Student: The target is a type II toxin-antitoxin system RelE/ParE family toxin from Bacteroidales.

Target sequence: MKVFIDKDVHASIEDFYDIALSIHRALDEQTVINKVNRLYEAMEALGHYARIYPLARLKKEWIEKEYREFICEDFHFAYQIYTLPDGQEIVRIHDACHSLIYHE

Starting minibinder: NKAFIEKELKLLEILLKAAAKVDGKAKEMAEELYELYVTGKISYEEFQKRATEILLYIYKNGSPEFRKEFKELVNKLQ

Structure prediction before any mutation:
């Protein structure tokens, strides 16, 4: 399945690590790059096994929207599978939240 | 509860079967995750994180034939 990533997902990842890097002068920028690369690798790979993950069970908004959820590098991702008019299935990733701020 | 546990057990069963077809490292990771889960030693969040790591590993290190078979196996889930 082709994977579409909403802009809010990109923003959530960037905003979190921008803050983390600004707070910790000794934080290794290469470590952040490696973590971010793994997040995008996981999101792109999701199209190959999107049915394997269950519906969200932790975040109320995601439960109410009936999103599926997966976790990579302490980020939670909300997504769903959609069938286009031509019968093609796609994955759309709607939201992302780091575990540290996930619980409010 | 029972519905969530059943879905996690199905995911584990798929990981165990698929990882054994990739290599010994994948098999060991899946077996360790299975043991930790069934003995109650890890949280749901830790289970999901480790499952994703195994999925990425087996997808990257599996043959094209494995990837096709794995996709078909996963598509039987609902």
């Amino acid at each position: 399945m082709k994977v579409f990533i909403d802009k809010d997902v990109h923003a959530s990842i960037e905003d979190f690590y921008d803050i983390a890097l600004s707070i910790h002068r000794a934080l290794d920028e290469q470590t952040v790059i490696n973590k971010v690369n793994r997040l995008y690798e996981a999101m792109e790979a999701l199209g190959h096994y999107a049915r394997i993950y269950p519906l969200a069970r932790l975040k109320k908004e995601w439960i109410e929207k009936e999103y599926r959820e997966f976790i990579c590098e302490d980020f939670h991702f909300a997504y769903q599978i959609y069938t286009l008019p031509d019968g093609q299935e796609i994955v759309r990733i709607h939201d992302a939240c780091h575990s540290l701020i996930y619980h409010e | 509860n029972k519905a969530f546990i059943e879905k996690e057990l199905k995911l584990l069963e798929i990981l165990l079967k698929a990882a054994a077809k990739v290599d010994g490292k994948a098999k060991e990771m899946a077996e360790e995750l299975y043991e930790l889960y069934v003995t109650g030693k890890i949280s749901y969040e830790e289970f999901q994180k480790r499952a994703t790591e195994i999925l990425l590993y087996i997808y990257k290190n599996g043959s094209p034939e494995f990837r096709k078979e794995f996709k078909e196996l996963v598509n039987k889930l609902q």

All structures and changes in binding here are predicted rather than measured.

Binder L11 rests against target I52. Should I prioritize L11Q when choosing which binders to make?

Tutor: Yes, predicted binding rises sharply. Glutamine still touches I52 and adds a hydrogen bond to its backbone, which leucine's side chain cannot make. That probably anchors the binder's first helix. This variant becomes the current lead.

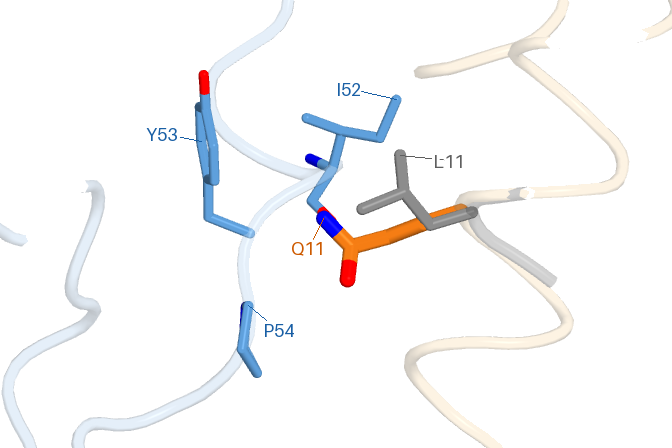
L11Q is shown with the old side chain in gray, the new one in orange, and target I52, Y53 and P54 in blue. In every panel, a dashed line is a polar contact in that particular model; the text follows the consensus of the predictions, so the two can differ.

Student: Binder K7 hydrogen-bonds to the target's R51 backbone, touches P54 and lies near R68. Would K7F hurt binding?

Tutor: No, it's expected to help. Phenylalanine lies against target I52, Y53 and P54. Broader nonpolar contact and relief from repulsion by R68 plausibly outweigh the lost hydrogen bond. The current lead is now K7F/L11Q.

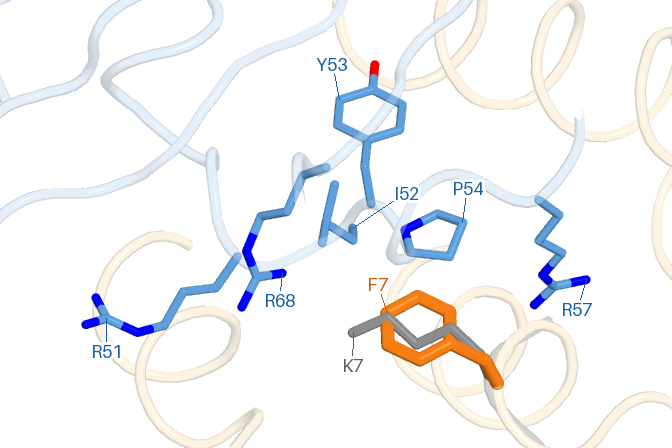
K7F is shown with target R51, I52, Y53, P54 and R68.

Student: Binder I14 now only grazes target I52. Tell me what I14F does to affinity.

Tutor: It lowers predicted affinity. The ring reaches I52, but binder V74 loses contact with target R51 and I52, so the added bulk may displace a useful neighbor.

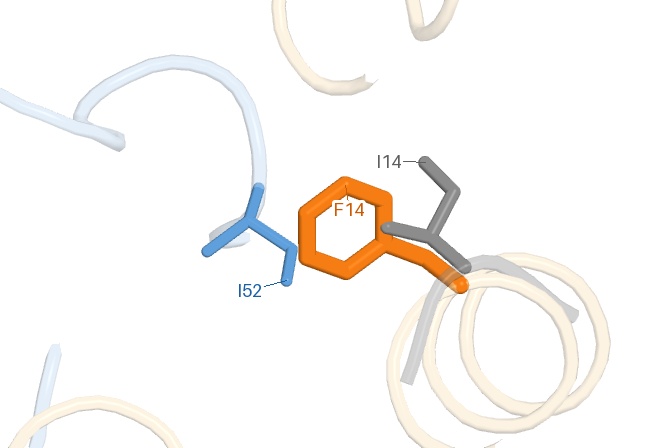
I14F is shown with target I52.

Student: Binder E53 just brushes target R38. What happens to binding in the E53V variant?

Tutor: It's predicted to go down. Valine makes no lasting target contact. Glutamate may offer a favorable charge near R38 even with little direct contact, and valine also suits helices less well.

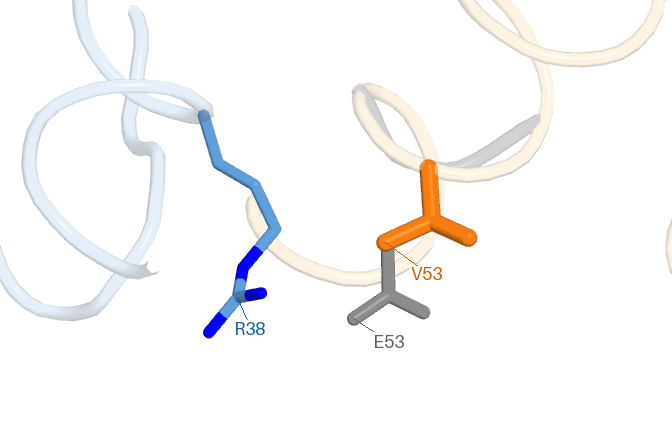
E53V is shown with target R38.

Student: Binder L55 nestles among target Y49, I52 and Y53. Is the L55V variant a stronger binder?

Tutor: No, it's predicted to bind about as well, so leucine stays. Valine keeps Y49 and I52 but loses Y53. Binder T52 settles against target Y53 and I71, perhaps compensating.

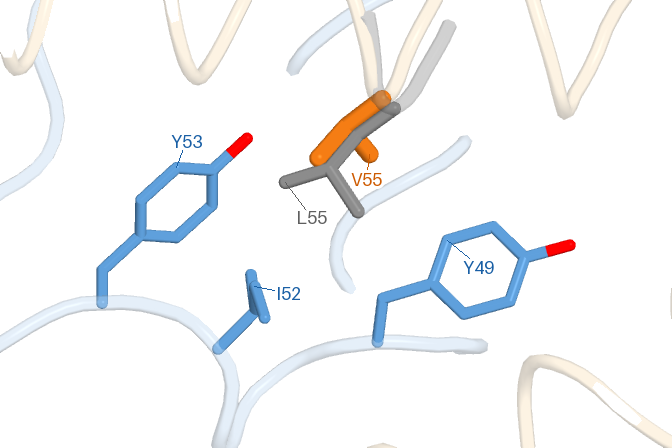
L55V is shown with target Y49, I52 and Y53.

Student: Binder V74 contacts target Y49, R51 and I52. Should V74A be avoided?

Tutor: Yes, computed binding drops. Alanine retains Y49 and I52, but both it and binder L77 lose target R51. A lone methyl group probably covers too little of this surface.

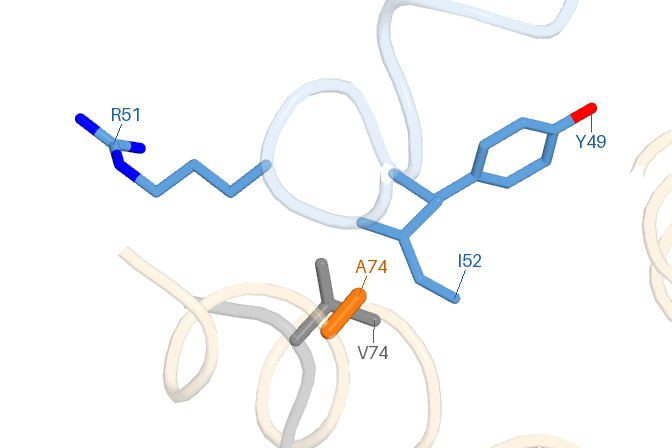
V74A is shown with target Y49, R51 and I52.

Student: Binder Y59 leans on target H48 and Y49 and hydrogen-bonds to H48. Should I prioritize Y59L?

Tutor: No, predicted binding falls. Leucine keeps Y49 but loses H48 entirely, which suggests that contact with this histidine matters.

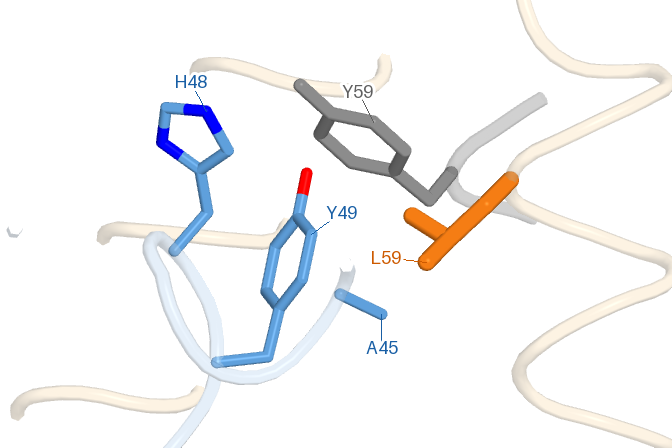
Y59L is shown with target A45, H48 and Y49.

Student: Back at binder L55, beside target Y49, I52 and Y53, would L55F hurt?

Tutor: Yes, it's predicted to hurt badly. Phenylalanine touches the same residues, so those contacts alone don't explain it. The larger, rigid ring may fit this space poorly.

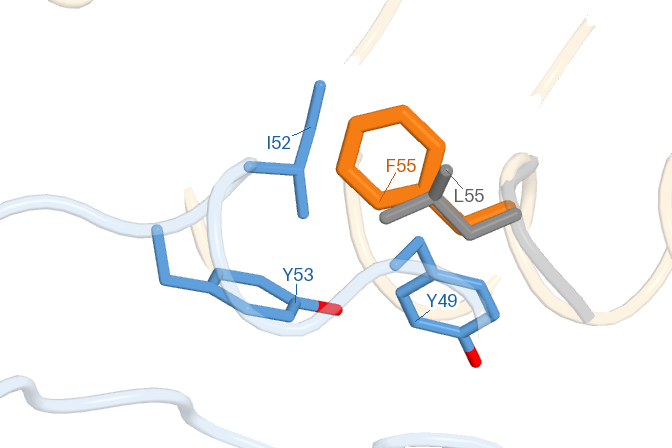
L55F is shown with target Y49, I52 and Y53.

Student: Binder E45 lies against target L58, I71 and H76, with a hydrogen bond to H76. Tell me what E45L does to affinity.

Tutor: It lowers the modelled affinity. Leucine only skims those residues and cannot form the hydrogen bond. Despite its nonpolar neighbors, this site seems to prefer glutamate's reach and polar tip.

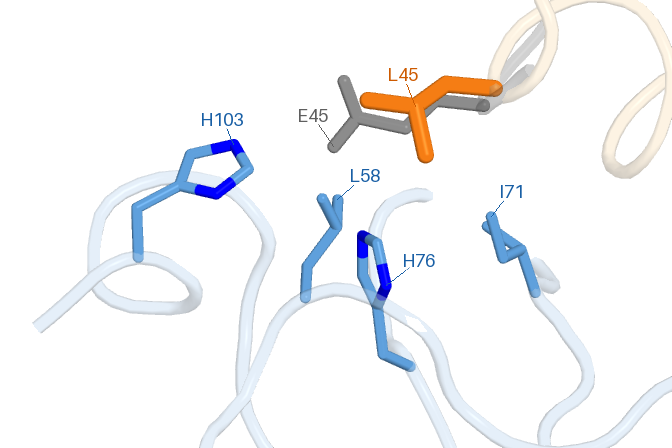
E45L is shown with target L58, I71, H76 and H103.

Student: Returning to binder Y59 and its contacts with target H48 and Y49, what happens in the Y59Q variant?

Tutor: Predicted binding stays about level, and the current lead keeps tyrosine. Glutamine lacks the hydrogen bond but touches both residues. Alongside the leucine result, this suggests that reaching H48 matters more than hydrogen-bonding to it.

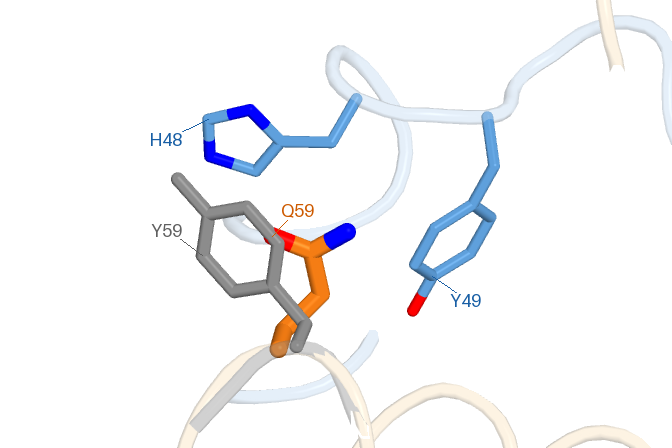
Y59Q is shown with target H48 and Y49.

Student: Binder E8 forms a salt bridge with target R57. Is the E8D variant a stronger binder?

Tutor: Yes, it's predicted to be stronger. Aspartate keeps the bridge, while binder L15 and F70 gain contact with target I52. The shorter side chain may let the binder sit more snugly. The current lead becomes K7F/E8D/L11Q.

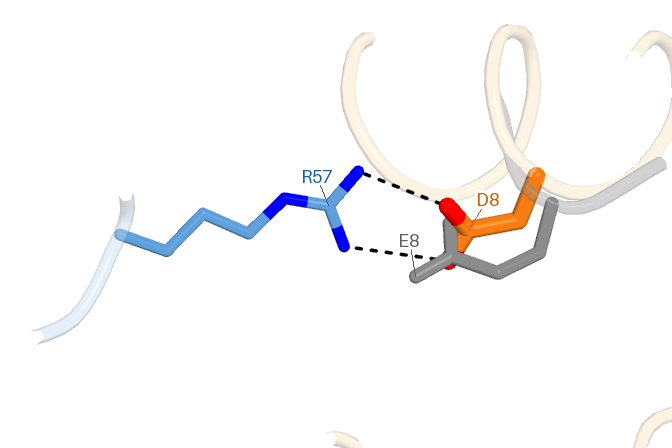
E8D is shown with target R57.

Student: Binder F7 covers target I52, Y53 and P54. Should F7G be avoided?

Tutor: Yes, binding is expected to drop. Glycine has no stable contact there, and binder Q11 loses its hydrogen bond to target I52. Losing the ring probably costs packing, and glycine may also loosen the helix.

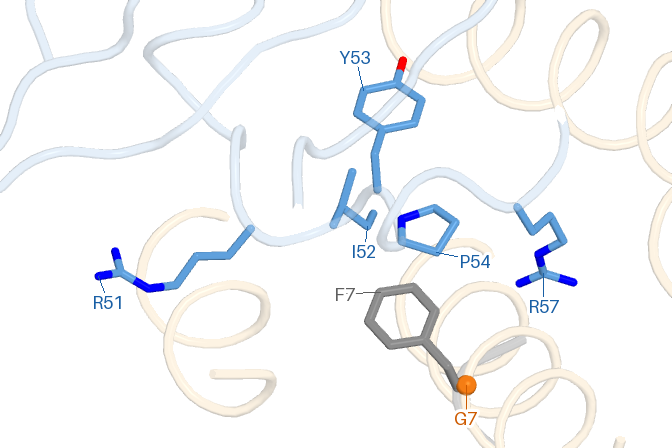
F7G is shown with target R51, I52, Y53, P54 and R57.

Student: Binder L55 still sits against target Y49, I52 and Y53. Should I prioritize L55P?

Tutor: No, predicted binding falls steeply. Proline loses Y53, and binder T52 loses its hydrogen bond to that tyrosine. Valine also gives up Y53 at little cost, so the likelier cause is proline distorting the binder's third helix.

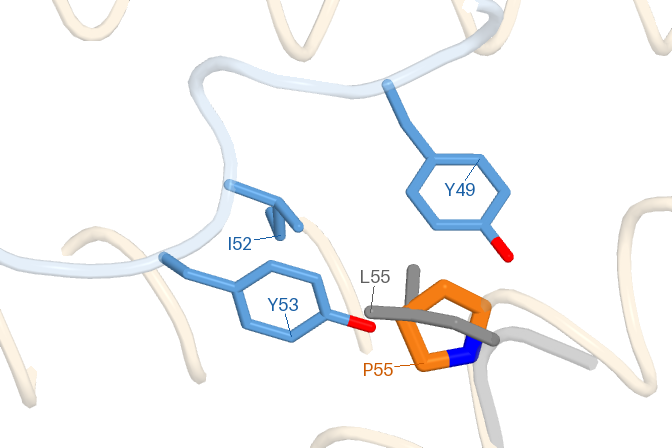
L55P is shown with target Y49, I52 and Y53.

Student: Binder K49 makes a salt bridge with target D74. Would K49Y hurt how the binder sticks?

Tutor: Yes, it's predicted to hurt greatly. The new tyrosine finds no steady partner, and the binder shifts, losing hydrogen bonds to target I52, E69 and H76. The charge pair probably helps hold the whole interface in register.

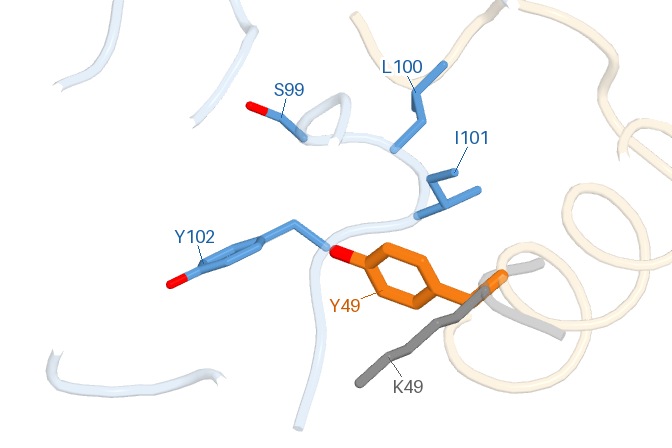
K49Y is shown with target S99, L100, I101 and Y102, with the old binder laid onto the new pose.

Student: Binder Q11 hydrogen-bonds to the backbone of target I52. Tell me what Q11A does to affinity.

Tutor: It lowers predicted affinity a great deal. Alanine hardly reaches I52, and binder L15 and Y44 lose target I52 and P54, respectively. This supports the idea of the hydrogen bond as an anchor.

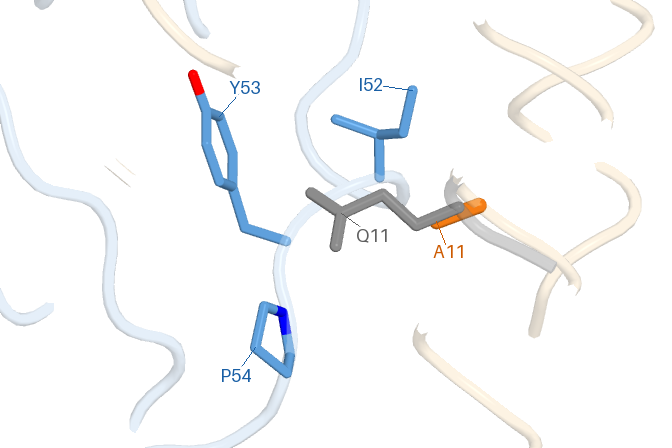
Q11A is shown with target I52, Y53 and P54.

Student: Binder Y44 lies across target P54, R57 and L58 and hydrogen-bonds to E69. What happens in the Y44L variant?

Tutor: Predicted binding goes far down. The binder can't be placed reliably, so its new contacts are unknown. Presumably leucine cannot stand in for tyrosine's combination of broad ring and hydroxyl.

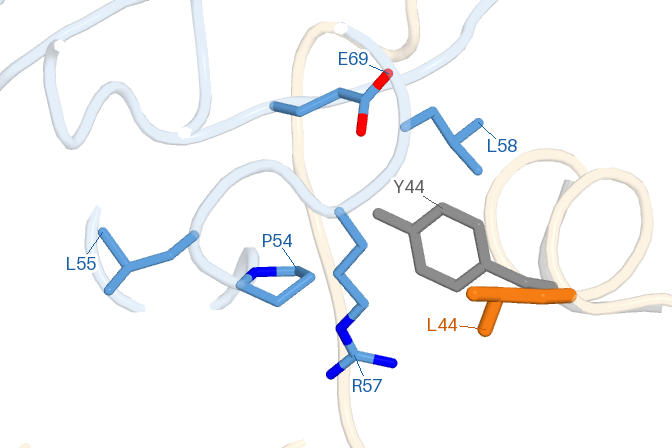
Y44L is shown with target P54, R57, L58 and E69, with the variant laid onto the earlier design's pose.

Student: Binder Q48 touches target P54 and I71. Is the Q48R variant a stronger binder?

Tutor: No, it's predicted to be much weaker. Its placement is too uncertain to read contacts from, but arginine's extra length or positive charge may be hard to accommodate here.

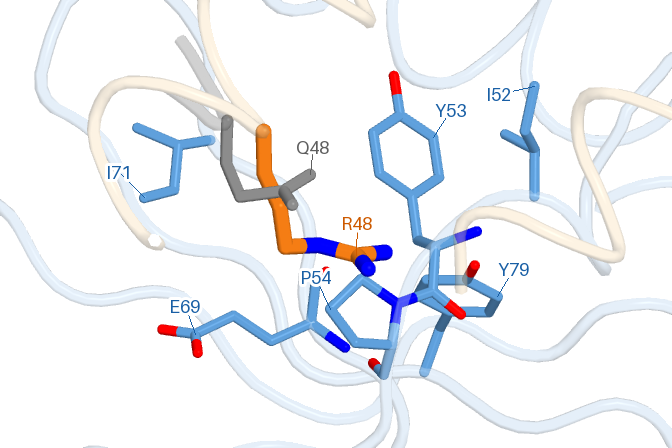
Q48R is shown with target Y53, P54, E69 and I71, with the variant laid onto the earlier design's pose.

Student: At binder Q11 again, with its bond to the backbone of target I52, should Q11W be avoided?

Tutor: Yes, computed binding drops sharply. Tryptophan touches I52 without the hydrogen bond, and binder Y44 loses target P54 and E69. Leucine, alanine and tryptophan all trail glutamine by far, so the bond appears to matter more than bulk.

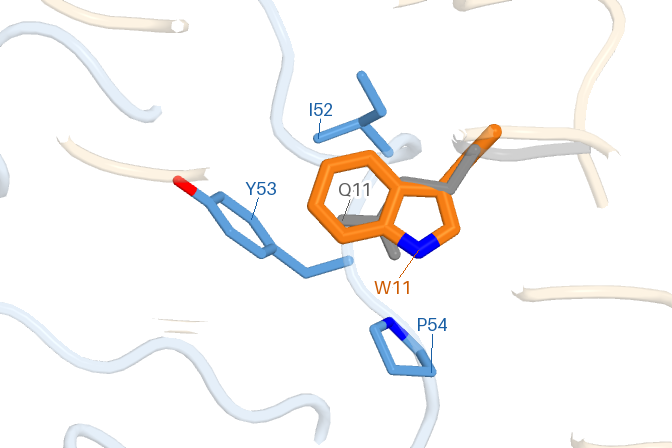
Q11W is shown with target I52, Y53 and P54.

Student: Which design comes out best overall?

Tutor: The one with the replacements K7F/E8D/L11Q, predicted to bind far better than the start, with a confidently modelled interface.

Its sequence is: NKAFIEFDLKQLEILLKAAAKVDGKAKEMAEELYELYVTGKISYEEFQKRATEILLYIYKNGSPEFRKEFKELVNKLQ

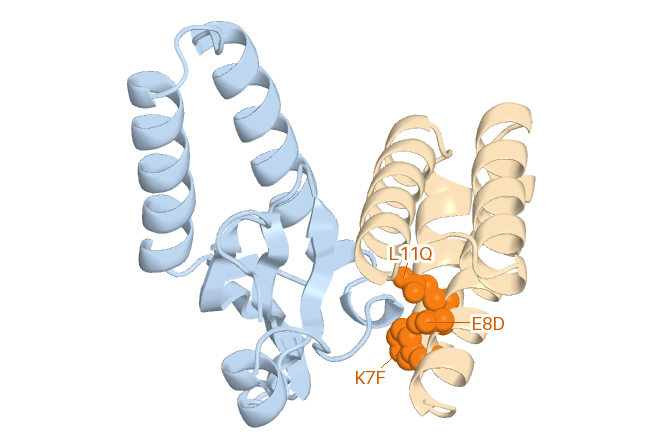
The final complex is shown with the target pale blue, the binder pale orange and the K7F/E8D/L11Q side chains as orange spheres.

Student: What does this target want from a binder?

Tutor: On the binder's first helix, the predictions favor glutamine at 11 to bond with the backbone of target I52, phenylalanine at 7 to cover target I52 through P54, and a short acidic side chain at 8 facing target R57.

On the third helix, they favor keeping tyrosine at 44, glutamine at 48 and lysine at 49, the last paired with target D74. Glutamate suits 45, opposite target H76, and also 53. Binder position 55 does best with a modest aliphatic side chain, leucine or valine, and 59 with one that reaches target H48, tyrosine or glutamine. On the fourth helix, valine is preferred to alanine at 74.

They argue against aromatic bulk at binder positions 11, 14 and 55, proline at 55, arginine at 48, and trimming away the side chains at 7 and 11. Trading the binder's polar contacts at 44, 45 or 49 for more hydrophobic surface is also expected to weaken binding.